# Design review: a minibinder against chloramphenicol resistance protein

The starting design is a 75-residue minibinder that lays helices 2, 3 and 4 across the strands and neighboring loops of its target, chloramphenicol resistance protein.

Target sequence: MTPIETIKNWIATYPGHNILSEFSVDYTDQIPANGGIFPDGLTEVSRTQDVTGDTLVQNQYNFGLYYVFEKSPGDDEGAEINADWIMDFQEWVQEQSVTGQCPEFGDRTTEIKAQNGSMYDANAEGLATYMVQLSVSFEKTYSKGVN

Starting binder: MTKVERMLAKVAELMREKGELSFNSAKEVISEVLEEEEGLTKKEYVEFIHRAMMVWLQLAIEAGDEDAAEFVRNN

This is the structural model for those sequences.
Amino acid sequence: MTPIETIKNWIATYPGHNILSEFSVDYTDQIPANGGIFPDGLTEVSRTQDVTGDTLVQNQYNFGLYYVFEKSPGDDEGAEINADWIMDFQEWVQEQSVTGQCPEFGDRTTEIKAQNGSMYDANAEGLATYMVQLSVSFEKTYSKGVN
Amino acid sequence: MTKVERMLAKVAELMREKGELSFNSAKEVISEVLEEEEGLTKKEYVEFIHRAMMVWLQLAIEAGDEDAAEFVRNN
Repeated sequence: MTPIETIKNWIATYPGHNILSEFSVDYTDQIPANGGIFPDGLTEVSRTQDVTGDTLVQNQYNFGLYYVFEKSPGDDEGAEINADWIMDFQEWVQEQSVTGQCPEFGDRTTEIKAQNGSMYDANAEGLATYMVQLSVSFEKTYSKGVN
Repeated sequence: MTKVERMLAKVAELMREKGELSFNSAKEVISEVLEEEEGLTKKEYVEFIHRAMMVWLQLAIEAGDEDAAEFVRNN
């Protein structure tokens, strides 16, 4: 299972996810969707070598999430509901992280975070986009063999 | 060229000028192009957002981002 498939499957367990009719990206047909996920790179956070020559590497996968919500012009209650959904998602991610219910990467996932839930007002009537950065931290051990 | 296609060409132009292809820089470019346009229909807006993310992904692949290339192969 690819990293993105793992994340997509994990995000689908968020109870609020079912309000989205589609959460996928079809690169061949460019079919409009209510949201999607994209890779935003892998970063090595740290590298520690012990006396036996084993190396523990802390990595971070980064992902960009977007969600397109309907927003009625002048409807403050509608905008508040959409912001609440994004905040609830971010809180759910935090809860999953601290309770150890993270998606599995490397030898062990250590943390997952959802940050920067920005809203962009559209100049199209009644739509707004939220863009969220998702980061998954995990560790992996490499052995040098003898020694 | 449709309105969306013109906007996407501008996105590609601005992203190449910035040189950095992070998700946050993509957000900045997309917001900038949206601010310059008026009268988008709901369909045009959704198409633009979706395809702008595809432009960003394609540029990352062209720049040698192996994670982006693997993502496209598997999705």

From binder helix 2, F23 rests against target D40, G64 and M131. Helix 3 sets Y45 against target V68, L127 and T129, and gathers M53, W56 and L57 around target F38. Helix 4 adds F71 beside target I4 and P39. All structures and outcomes here are computed predictions, plausible but untested by experiment.

Each design changes the baseline, meaning the best binder so far.

## 1. S31G + D67E

Applied to the starting design, S31G + D67E is predicted to favor binding. In helix 4, the longer glutamate reaches target P39 and hydrogen-bonds to the G41 backbone, both of which aspartate only grazes. In helix 2, glycine gives up most contact with target Y120, while binder L34 picks it up. The added reach may explain the gain, though neither change is tested alone. Both enter the baseline.

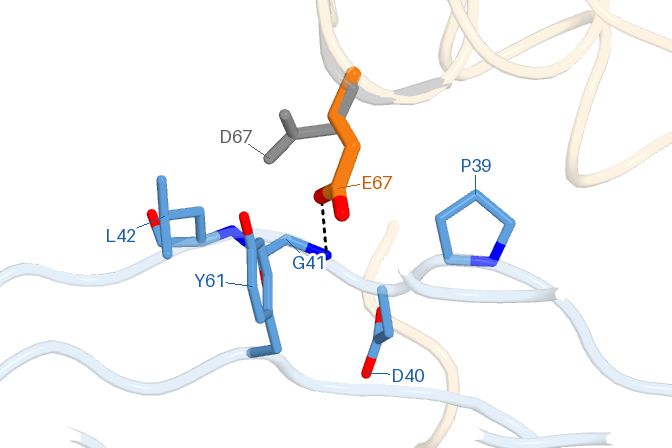
D67E beside target P39, G41 and L42, with the old side chain gray, the new one orange and target residues blue. Only one of the repeated predictions is pictured each time, with dashes for its possible hydrogen bonds; some don't hold up in repeat predictions, and the text doesn't count them.

## 2. E67Q

The predicted binding verdict on E67Q is steady. Glutamine keeps the contacts with target P39 and G41 and adds a hydrogen bond to the L42 backbone, while binder N24 loses its bond to target Q133. Reach and hydrogen bonding seem to matter more here than charge. The baseline keeps E67.

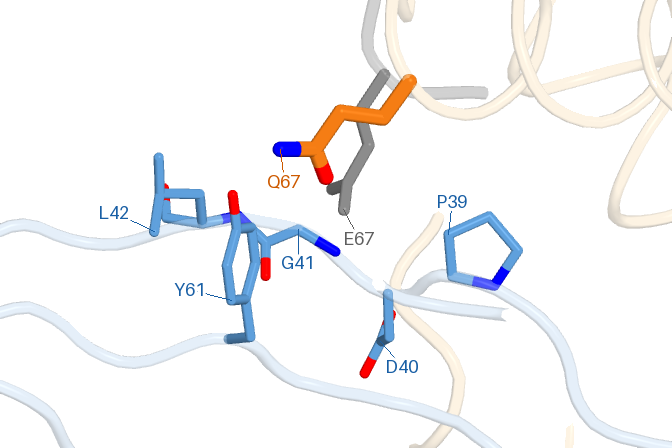
E67Q beside target P39, G41 and L42.

## 3. E38L + W56R

With E38L + W56R included, the binder is expected to fall far below the baseline. No reliable bound arrangement emerges. Binder loop residue E38 only brushes target N123, whereas W56 in helix 3 lies against target F38 and D40, so trading that broad ring for a flexible, charged chain is the likelier cause. Neither change is kept.

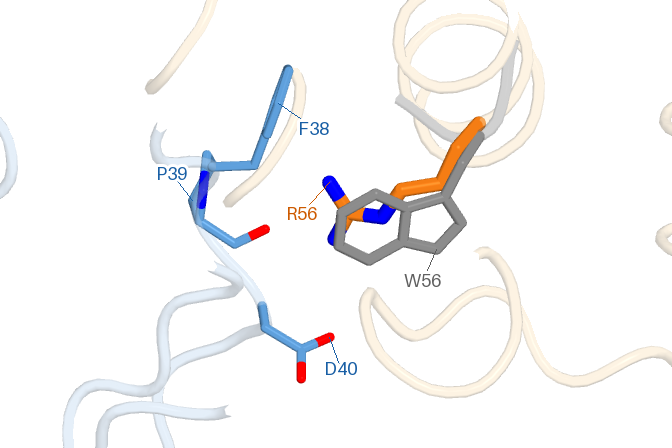
W56R overlaid on the baseline pose, near target F38, P39 and D40.

## 4. E37R + R51V

Applied to the baseline, E37R + R51V disfavors modelled binding. The new loop arginine exchanges a backbone hydrogen bond to target N123 for a salt bridge with D121 and a bond to the A122 backbone. In helix 3, valine loses R51's contact with target D29, and binder F23 and K27 also shed contacts. These losses may outweigh the salt bridge, and the pair is dropped.

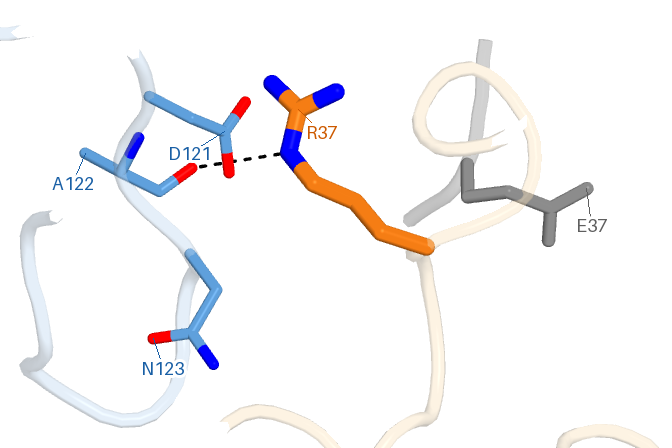
E37R beside target D121, A122 and N123.

## 5. E28P + E36Q

For E28P + E36Q, the computed binding verdict is improved. Both sit in helix 2: position 28 only skims target Y120, and position 36 has no lasting target contact, before or after. Binder H50 gains contact with target V25 as F71 loses it, but the contacts do not explain the improvement. Both changes carry forward.

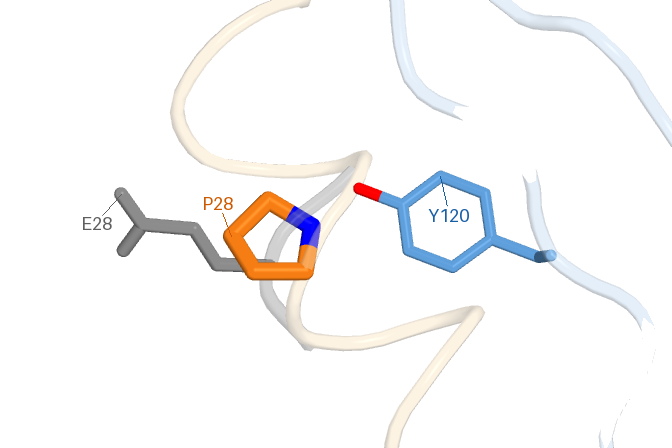
E28P near target Y120.

## 6. F23I + K27G

As long as it carries F23I + K27G, the binder is predicted to trail the baseline badly. Isoleucine preserves the backbone hydrogen bond to target D40 but loses the ring's packing against M131 and V132. Glycine removes lysine's bond to the target N116 backbone and most of its M131 contact. Helix 2 probably suffers from uncovering this hydrophobic patch, and the baseline stands.

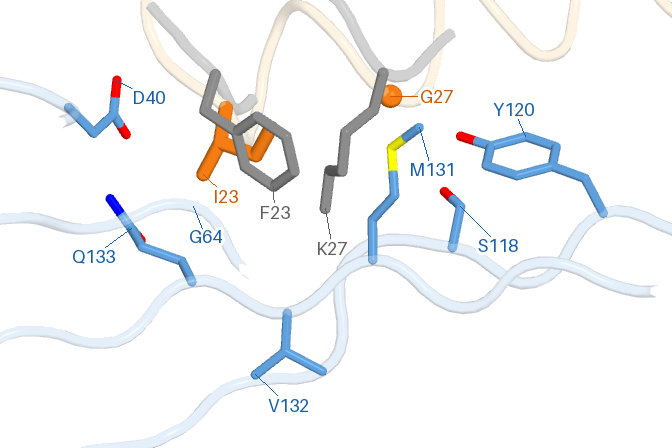
F23I + K27G near target D40, M131 and V132.

## 7. L40N + Y45K

Made in the baseline, L40N + Y45K strongly disfavors predicted binding, leaving no dependable placement on the target. Binder loop residue L40 is peripheral. Y45 in helix 3, however, nestles against target V68 and L127 and hydrogen-bonds to T129 and the Y120 backbone. Lysine probably cannot replace that combination of ring and hydroxyl. Both changes are set aside.

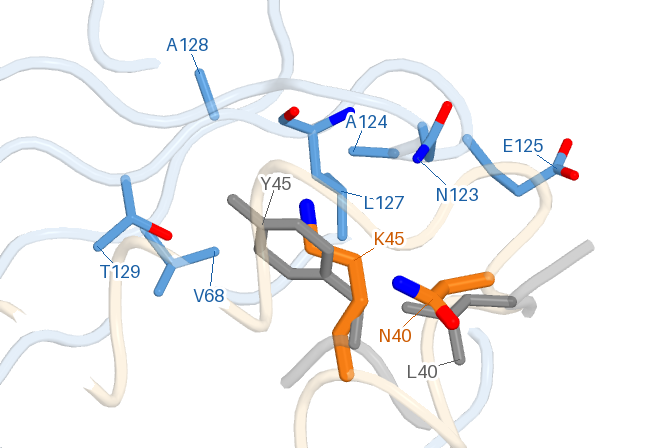
L40N + Y45K overlaid on the baseline pose, near target V68, E125, L127 and T129.

## 8. L21Y + E47I

The modelled binding verdict on L21Y + E47I is much worse, and the complex becomes uncertain. In the baseline, loop residue L21 just reaches target D40, and E47 in helix 3 leans on target Y27. A bulkier loop or a lost surface charge could be responsible, but these sparse contacts do not settle it. Neither change is retained.

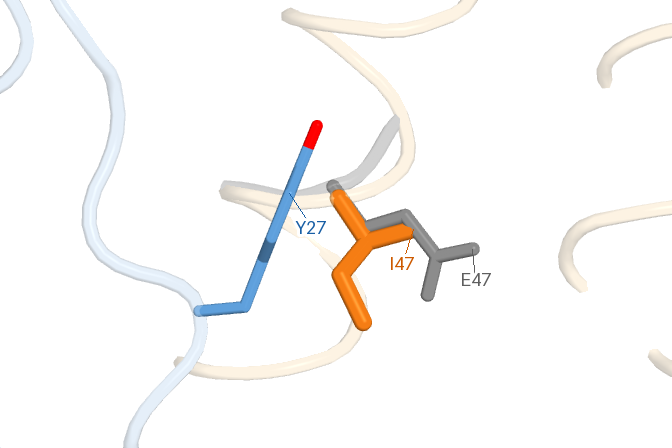
E47I overlaid on the baseline pose, beside target Y27.

## 9. P28D + W56F

With P28D + W56F in place, the binder is expected to underperform the baseline by a wide margin. Position 28 stays at the fringe of target Y120. Phenylalanine at 56 still meets target F38 but no longer spans to D40, suggesting that an aromatic ring alone is insufficient. Binder I30 also loses target M131, and removing the proline may contribute. The baseline is unchanged.

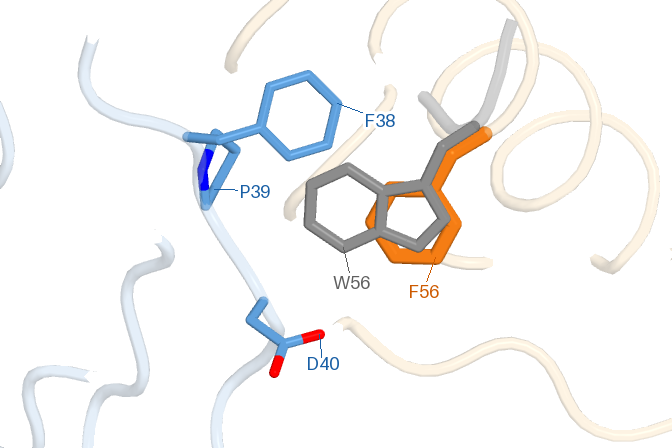
W56F beside target F38, P39 and D40.

## 10. P28A + Y45K

Applied to the baseline, P28A + Y45K is computed to disfavor binding sharply. As in design 7, the binder has no trustworthy pose. The shared change points to the loss of tyrosine's packing and hydrogen bonds around target T129, although Y45K is never tested alone. This pair is also discarded.

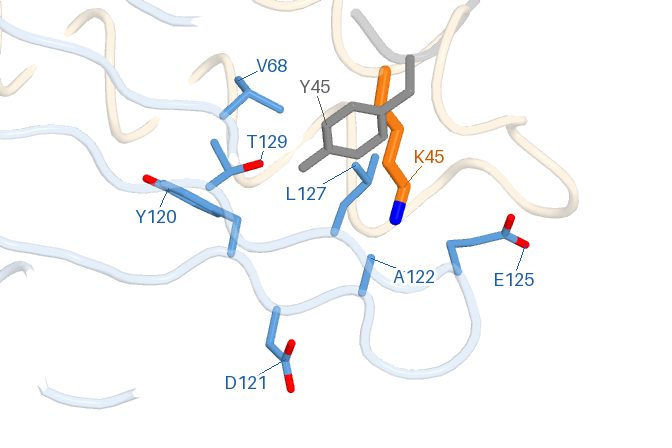
Y45K among target V68, Y120, L127 and T129.

## 11. W56H

For W56H, the predicted binding verdict is worse. Like phenylalanine, histidine holds target F38 and lets go of D40. This single change shows that position 56 matters in its own right, probably because tryptophan's fused rings cover both target residues. W56 stays.

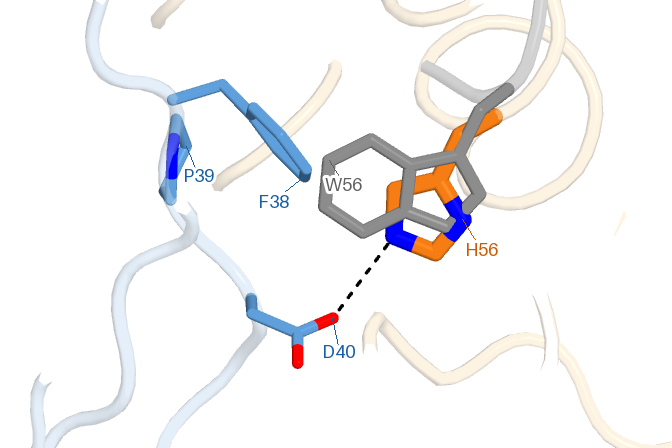
W56H beside target F38, P39 and D40.

## 12. A60R

As long as A60R is included, the binder is predicted to outbind the baseline by a large margin. Alanine in helix 3 makes no consistent target contact, while arginine extends to hydrogen-bond with the target P39 backbone. Its long side chain suits a backbone carbonyl and appears to add an anchor without displacing others. A60R joins the baseline.

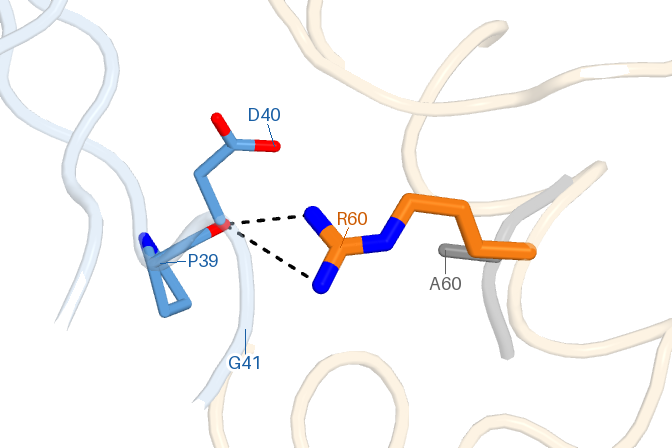
A60R beside target P39, D40 and G41.

## 13. F23V + L40F

Added to this baseline, F23V + L40F heavily disfavors computed binding. Valine touches target F38, D40 and Q133 but loses the backbone bond to D40 and the packing against G64, M131 and V132. The new loop phenylalanine meets target N123 and A124, apparently without compensating. As in design 6, a smaller, branched residue seems a poor substitute for binder F23. Neither change is kept.

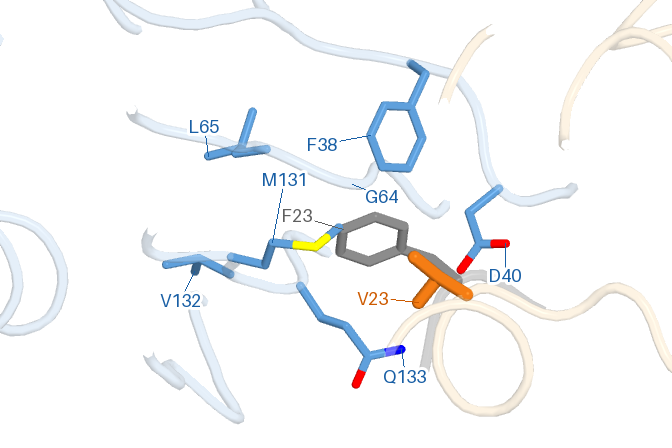
F23V among target F38, D40, G64, M131 and Q133.

## 14. F23M + I49K

The expected binding verdict on F23M + I49K is far worse, with no convincing docked arrangement. Methionine removes the ring at binder position 23, and lysine puts a charge where I49 in helix 3 fits against target Y66, T129 and M131. Either could disrupt this largely nonpolar center. The baseline holds.

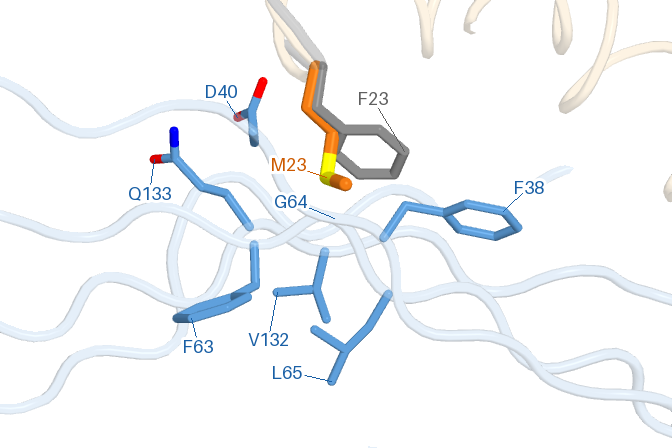
F23M overlaid on the baseline pose, near target D40, G64 and V132.

## 15. E35K + L57A

Applied to the baseline, E35K + L57A is predicted to disfavor binding severely, and the binder cannot be placed reliably. E35 in helix 2 has no stable target contact, whereas L57 in helix 3 helps cover target F38. Shortening the leucine is a plausible cause, though the charge reversal may also matter. Both changes are dropped.

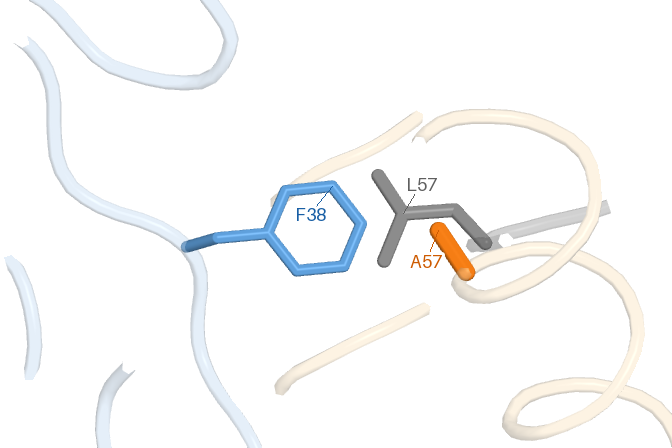
L57A beside target F38.

## 16. I30T + E67Y

With I30T + E67Y included, the binder is expected to lag far behind the baseline. Threonine in helix 2 nearly loses isoleucine's contact with target M131. Tyrosine shifts to target L42 and Y61, giving up P39 and the G41 backbone bond. Binder R60 also leaves the target P39 backbone for a salt bridge with D40. Any of these shifts could contribute, and neither change is adopted.

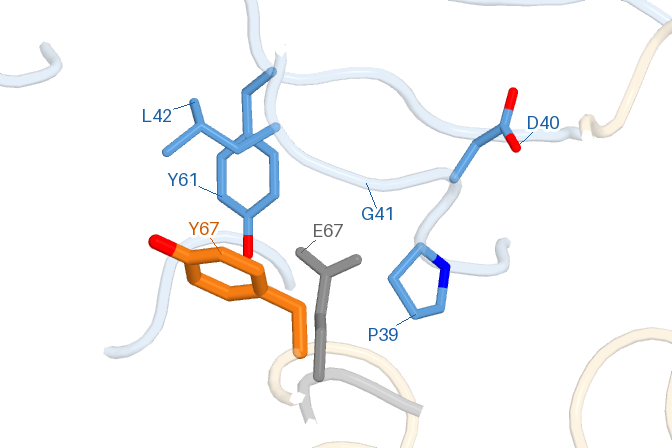
E67Y near target P39, G41, L42 and Y61.

## The final design

Design 12 is the best overall, carrying E28P + S31G + E36Q + A60R + D67E. Its predicted binding is far better than the start's, and its interface is modelled with confidence.

Final binder: MTKVERMLAKVAELMREKGELSFNSAKPVIGEVLEQEEGLTKKEYVEFIHRAMMVWLQLRIEAGDEEAAEFVRNN

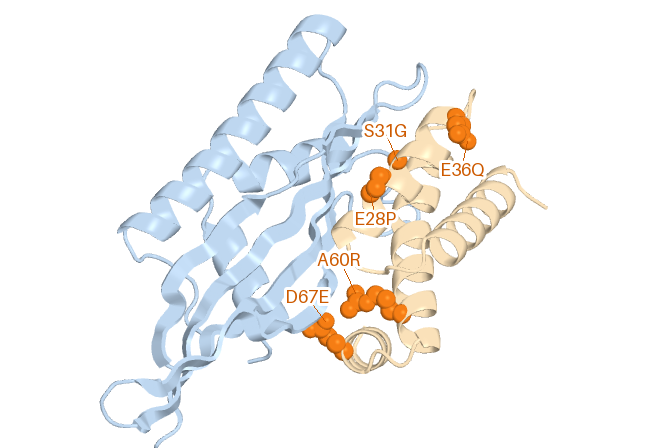
The final complex, with the target pale blue, the binder pale orange and side chains that differ from the start as orange spheres.

## What this target wants

The predictions favor a hydrophobic center bordered by hydrogen bonds to the target backbone. Binder F23, I30, I49 and M53 cover target M131, with an aromatic ring apparently preferred at 23. Binder Y45 supplies a ring and hydroxyl near target T129. Around target F38, the favored set is tryptophan at 56 with nonpolar L57 and F71.

Along target P39 to G41, long polar side chains fare best: arginine at binder position 60, the clearest single gain, and glutamate or glutamine at 67. Binder P28, G31 and Q36 are worth keeping, though their individual value is unresolved.

The predictions argue against shrinking the central side chains or putting charge at binder positions 45, 49 and 56, although most of that evidence comes from paired changes. They also discourage trading established packing or backbone hydrogen bonds for new salt bridges at the edge.